# A helical minibinder for a bacterial nucleotidyltransferase domain protein

The target was a bacterial polymerase beta nucleotidyltransferase domain-containing protein, possibly represented by a single domain.

Target sequence: MNSKVRTEFFRILFGINSREYHLREIQRRSGLAIDTVRKEAEKLEKLGLIIKRVDGNRNYFSSNKNHQLYRGIHEIVLKTVGLSHVLKEVLSEAKIEYAFIFGSIAEGSENVESDIDLFVIGNIGLRKLSSMLGNATNTLEREINPYIISRKEFLKKRKEGDHFIQNVLRSSRIMVIGDENDFTELAK

Starting binder: SNMSVAAAQLNLLKDMLRAAKSPRAKRFIRQTMREVRGYQRAGVVTKRDLDRLMRHISRAWDMMGEE

Here is the predicted structure of the unmutated complex.
């Protein structure tokens, strides 16, 4: 099924940023095979959901904001993968091994004013992280509550059976930085 | 919340129904909408349910592309 590739196209093109992406850039950000990405671009263009612009020998793609389905797709992206996309972009330059959303948003029990609970494993200070998150707070119109821990301290607290860590590990999560399977192995 | 995602999926399906031209696509969209409304009445929907609903939406887009 191509739902993974279509989900990645929506995440990249229908999120907060409304710019054009070269095909290779979409491929790089999605991590999918170039032929898979090319075929999906053709399907979405045929549906009128994305626009191709040719500039010399380069093809650029963007969401078709005039399409009657644009707003609905954009809303879904913001409520699902768009949160992780916005946060990933904001945190892209930081030295972070893992970051994920937990709490009410990850559990699906949030309301429109719910804070975003963000768990961060990395070597970054709270002041720097909060500064980087400032743009995401404005874009998402929600407060972001980061919890920061080093890899070493995380493993120590996990081994000690820390109640907060155990509750987070039993809870649903939405990955922002780092692979879900790699994190699951780390947390065992 | 999972329920807020389901509501967004329903809104998208309503727009798709207005855009769809073939009776086959319209029937499939309506069936998917009934499914979402069922979860809303139940007051609970899982992530697995949402992923399946999104696959149905994606299939409906493919049907509309065949028009």

All structures and outcomes here were computed by structure prediction rather than measured, and real binding may differ.

## The binder's amino terminus and helix 3

The first mutant, S1Y, changed a terminal loop residue that had no lasting contact with the target. It scored far below the starting design. The binder could no longer be placed reliably, a result the contacts did not explain.

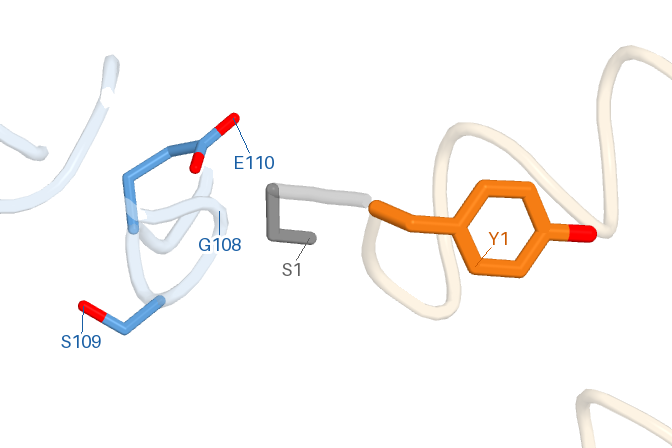
S1Y is overlaid on the earlier pose near target G108, S109 and E110, with the old side chain gray, the new one orange and target residues blue. Only one of the repeated predictions is pictured each time, with dashes for its possible hydrogen bonds; the text goes by what most predictions agree on, which may be fewer bonds.

S58M replaced a helix 3 serine that formed a backbone hydrogen bond with target R6. The calculation strongly disfavored it. The binding mode became uncertain, perhaps because a flexible methionine fitted poorly into these surroundings.

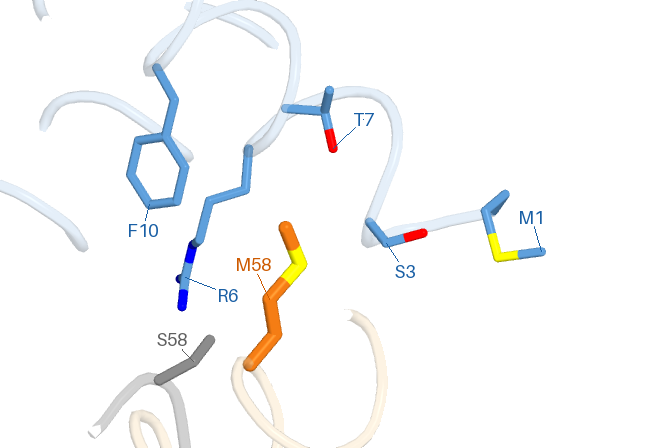
S58M is shown with target M1, S3, R6, T7 and F10.

R55A/S58D changed the same serine along with an arginine that rested against target S3. This mutant scored below the starting design. Without a dependable pose, there was no evidence that the aspartate paired with target R6, and neither mutation could be singled out.

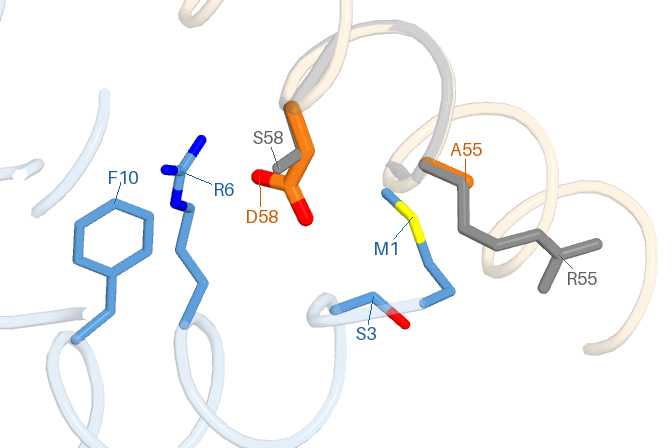
R55A/S58D is overlaid on the earlier pose beside target M1, S3, R6 and F10.

In N2A/D62E, the asparagine had no steady partner, while the aspartate formed a salt bridge with target R6. The modelled interface deteriorated sharply, and the binder's placement became doubtful. Glutamate keeps the charge but reaches farther, which may have upset the bridge, although N2A could also have contributed.

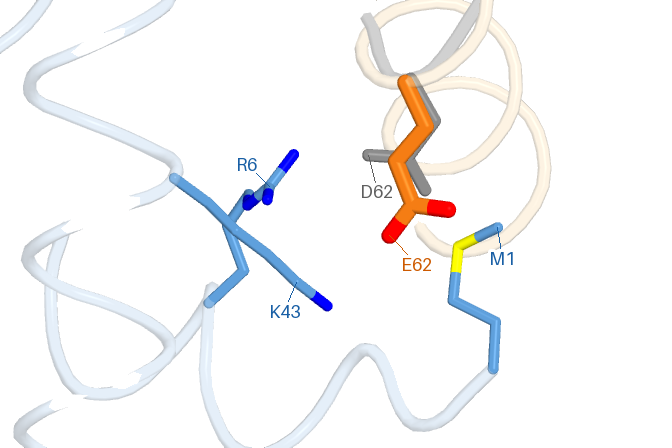
D62E is shown with target M1, R6 and K43.

N2K altered that noncontacting asparagine alone and was disfavored by the calculation. No trustworthy pose emerged, and the contacts offered no reason. The starting design remained the running best.

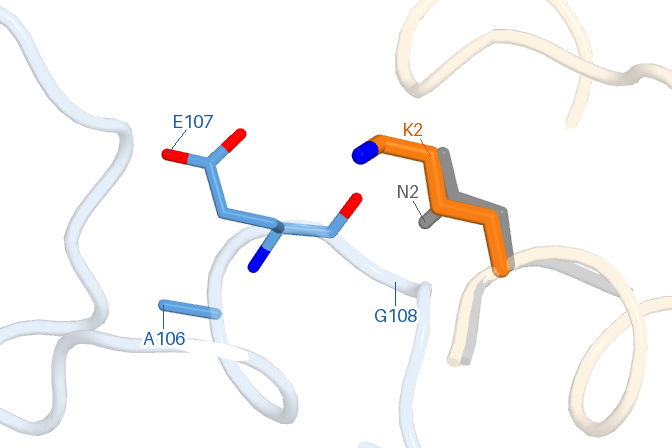
N2K is overlaid on the earlier pose near target A106, E107 and G108.

## Helix 1 and the neighboring hydrophobic surface

N11K/W61Y combined a helix 1 position lacking stable contacts with a helix 3 tryptophan that lay against target R6, F10 and I73. It scored below the running best. Binder K11 gained a salt bridge to target E75, Y61 shifted onto target L49, L69 and I73, and binder M54 reached target F10. However, binder S58 lost its backbone hydrogen bond to R6. The rearrangement around R6 may have cost more than the new ion pair supplied.

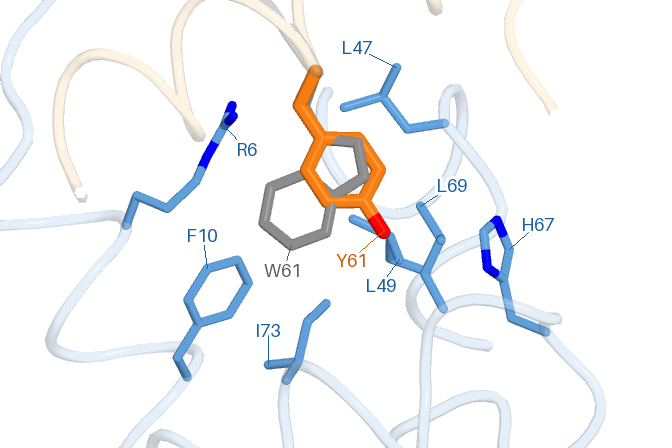
W61Y is shown with target R6, F10, L47, L49, H67, L69 and I73.

A19M lengthened a helix 1 side chain that only grazed target Q68. The modelled interface improved, and this mutant became the running best. The methionine spread across target H67, Q68 and L69, while binder Q9 gained contact with target I76. A long, pliable nonpolar chain probably covered surface that alanine could not reach.

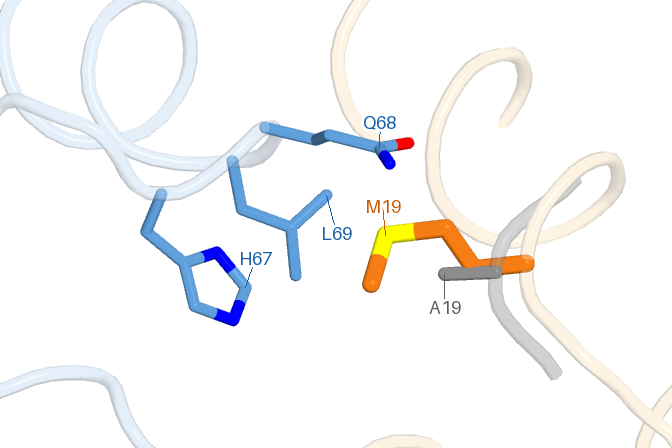
A19M is shown with target H67, Q68 and L69.

S4A/L12I changed a serine that brushed target K79 and a leucine seated against target L69, G72, I73 and I76. The calculation disfavored the pair. Both new residues kept the same partners, but binder M19 lost target H67. Isoleucine branches close to the backbone and may have nudged the helix, though its effect was not isolated.

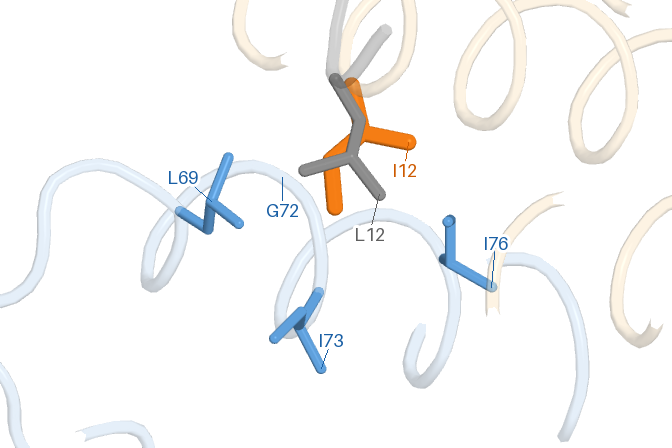
L12I is shown with target L69, G72, I73 and I76.

## Around target R6 and I76

In the running best, binder S58 touched target M1 and hydrogen-bonded to R6, including through the backbone, while binder D62 supplied the salt bridge. S58K/D62E changed both and scored far below it. The complex could not be modelled with confidence. Lysine beside R6 could have been repelled, and the longer acid may have been poorly positioned, but the two effects were inseparable.

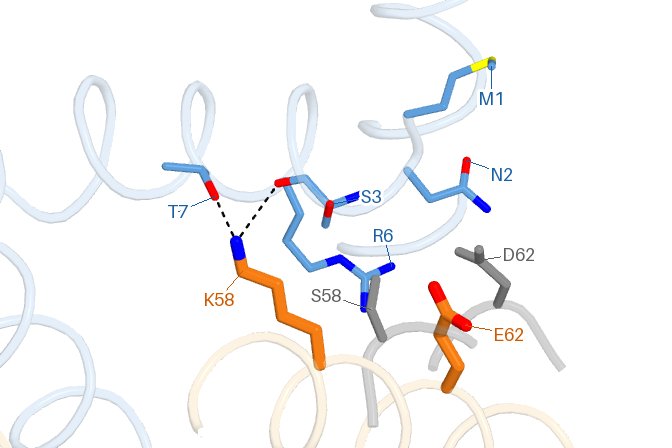
S58K/D62E is shown with target M1, N2, S3, R6 and T7.

R59Q removed the charge from a helix 3 residue that only skimmed target M1. It scored about level with the running best and was not retained. Glutamine made the same marginal contact, suggesting that the charge mattered little.

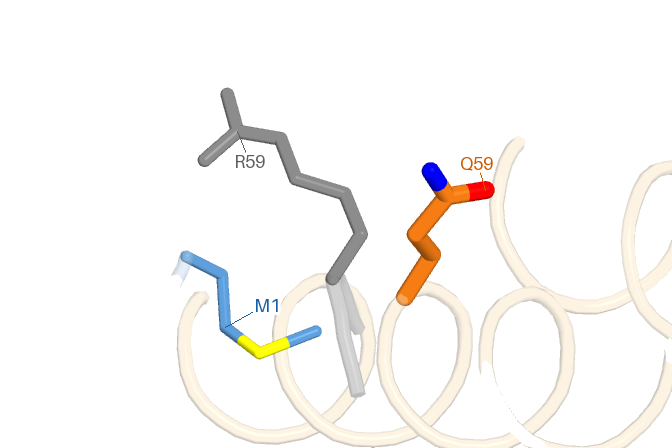
R59Q is shown with target M1.

Q9M/R59K changed that arginine together with the helix 1 glutamine lying against target I76. The pair was favored by the calculation and carried forward. M9 stayed on I76, while K59 had no persistent contact. Methionine's better match to a nonpolar isoleucine was a plausible explanation, but neither mutation was tested alone.

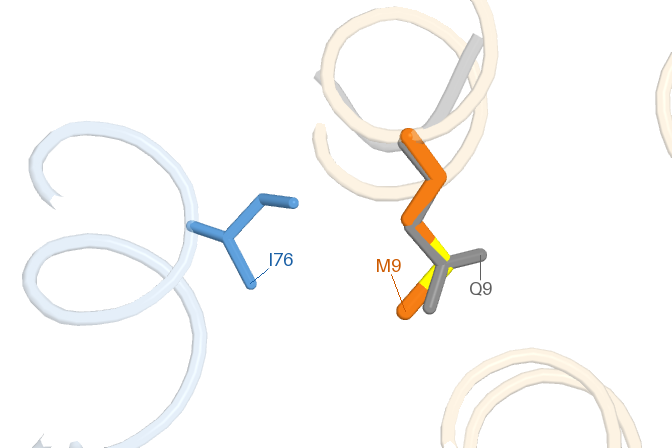
Q9M is shown with target I76.

S58Y/W61M replaced the serine hydrogen-bonded to target R6 and the tryptophan that now touched target R6, F10, L69 and I73. This mutant scored above the running best and succeeded it. Y58 lay against target M1, S3, R6 and F10, kept the backbone hydrogen bond to R6 and added a hydrogen bond to T7. The slimmer M61 retained F10 and I73.

In effect, the aromatic bulk had moved one helical turn. A flat ring may have suited this surface better than the methionine, aspartate or lysine tried earlier at position 58. Those had all been tested beside W61, however, so room freed by M61 may also have mattered.

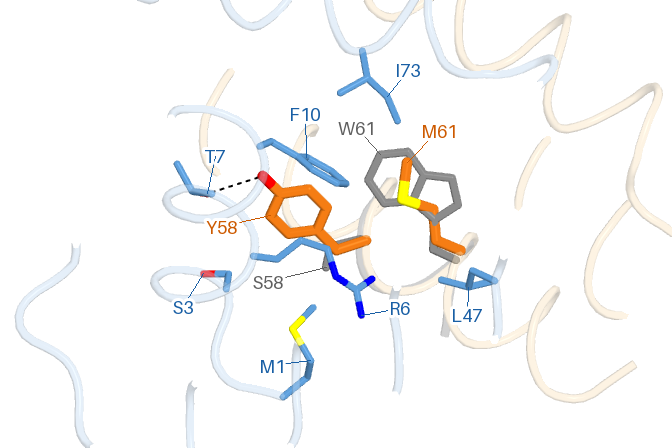
S58Y/W61M is shown with target M1, S3, R6, T7, F10, L47 and I73.

## Side chains at the center and rim

Y58F/M64L removed the hydroxyl from the tyrosine hydrogen-bonded to target T7 and replaced a methionine at the edge of target L47. The modelled interface was about as good as before, and the running best stood. F58 lost the T7 bond but preserved the ring's other contacts and the backbone bond to R6, while L64 remained peripheral. The ring therefore seemed more important than its hydroxyl.

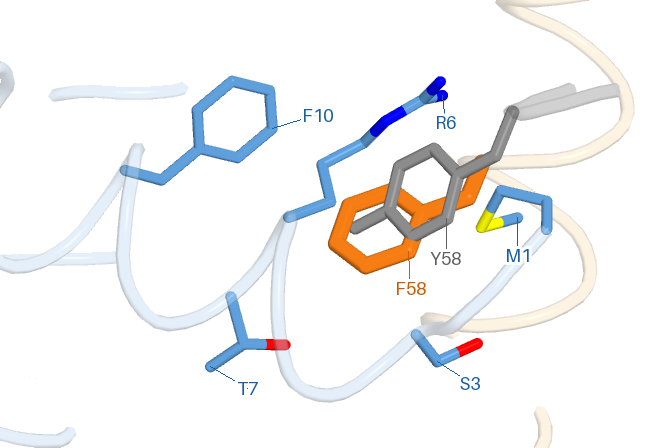
Y58F is shown with target M1, S3, R6, T7 and F10.

M9Q/L12A restored glutamine opposite target I76 and shortened the leucine spanning target L69, G72, I73 and I76. The calculation showed no clear preference, so neither mutation was kept. Q9 still met I76, but A12 touched only G72. Binder A8 gained target I76 and lost K79, while binder V5 lost target T80 and M19 lost H67. Helix 1 may have resettled around the smaller side chain. This tolerance cautioned against treating M9 or L12 as essential, or blaming the earlier S4A/L12I result on the H67 contact alone.

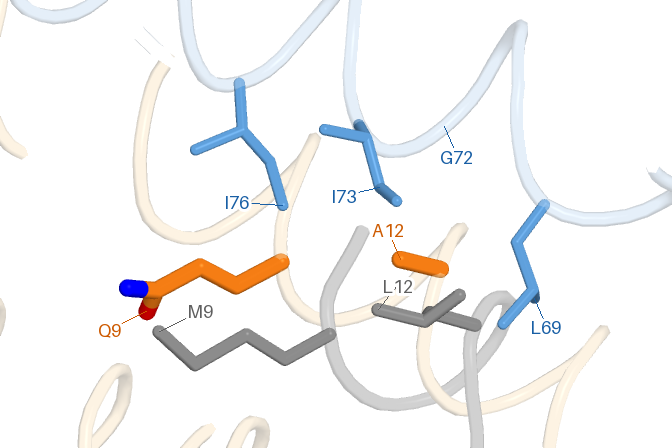
M9Q/L12A is shown with target L69, G72, I73 and I76.

D62F put an aromatic ring in place of the aspartate paired with target R6. The modelled interface deteriorated. F62 made only glancing contact with target L47, and the salt bridge was gone. Binder Y58 also lost target M1 and its backbone bond to R6, and M61 lost target F10. The short acid had probably helped hold R6 and its neighbors in register.

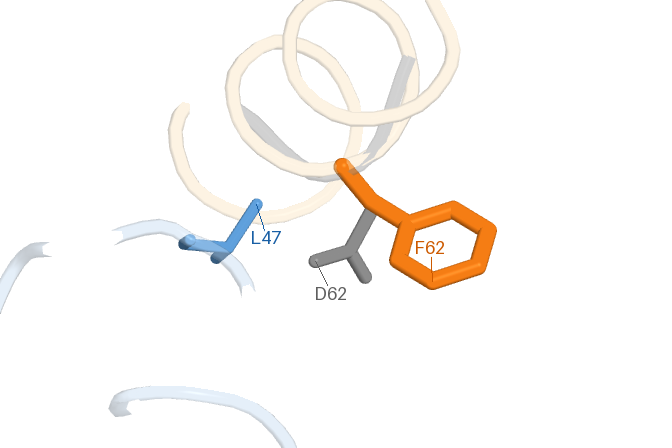
D62F is shown near target L47, with the old binder overlaid on the new pose.

S4N changed the helix 1 serine at the fringe of target K79. It scored much like the running best and was not adopted. Asparagine made similarly faint contact, and binder Y58 gained packing against target T7. Position 4 apparently had room for either small polar residue.

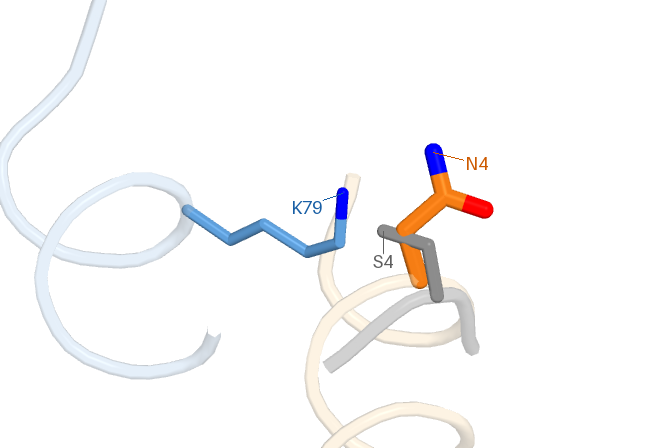
S4N is shown with target K79.

## The assembled interface

The best design carried Q9M, A19M, S58Y, R59K and W61M. It scored far above the starting design, and its interface was predicted with confidence.

Final binder: SNMSVAAAMLNLLKDMLRMAKSPRAKRFIRQTMREVRGYQRAGVVTKRDLDRLMRHIYKAMDMMGEE

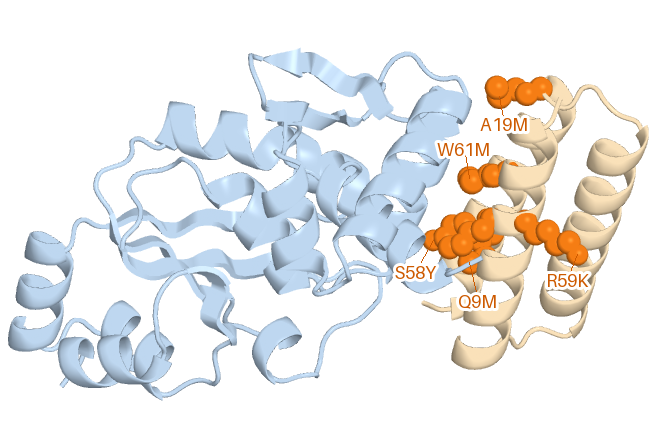
The whole final complex is shown with the target pale blue, the binder pale orange and the side chains that differ from the start as orange spheres.

## What the target wants from a binder

On helix 3, the predictions favored an aromatic ring at position 58 against target R6 and F10, together with a flexible nonpolar residue at 61 against target F10 and I73. Tyrosine and phenylalanine appeared comparable at 58. Aspartate was preferred at 62 as the partner of target R6, and binder R55 lay against target S3.

On helix 1, the predictions favored nonpolar coverage of the target surface from H67 to T80. Binder V5, A8, M9, L12, M16 and M19 provided it, with the clearest evidence supporting a long side chain at 19. Positions 4, 59 and 64 tolerated modest changes.

The calculations argued against phenylalanine at 62, methionine at 58 beside W61, and the mutations S1Y and N2K. Glutamate at 62, charged residues at 58, tyrosine at 61 and isoleucine at 12 also appeared only in disfavored mutants, though always with a second mutation that could have shared the cost.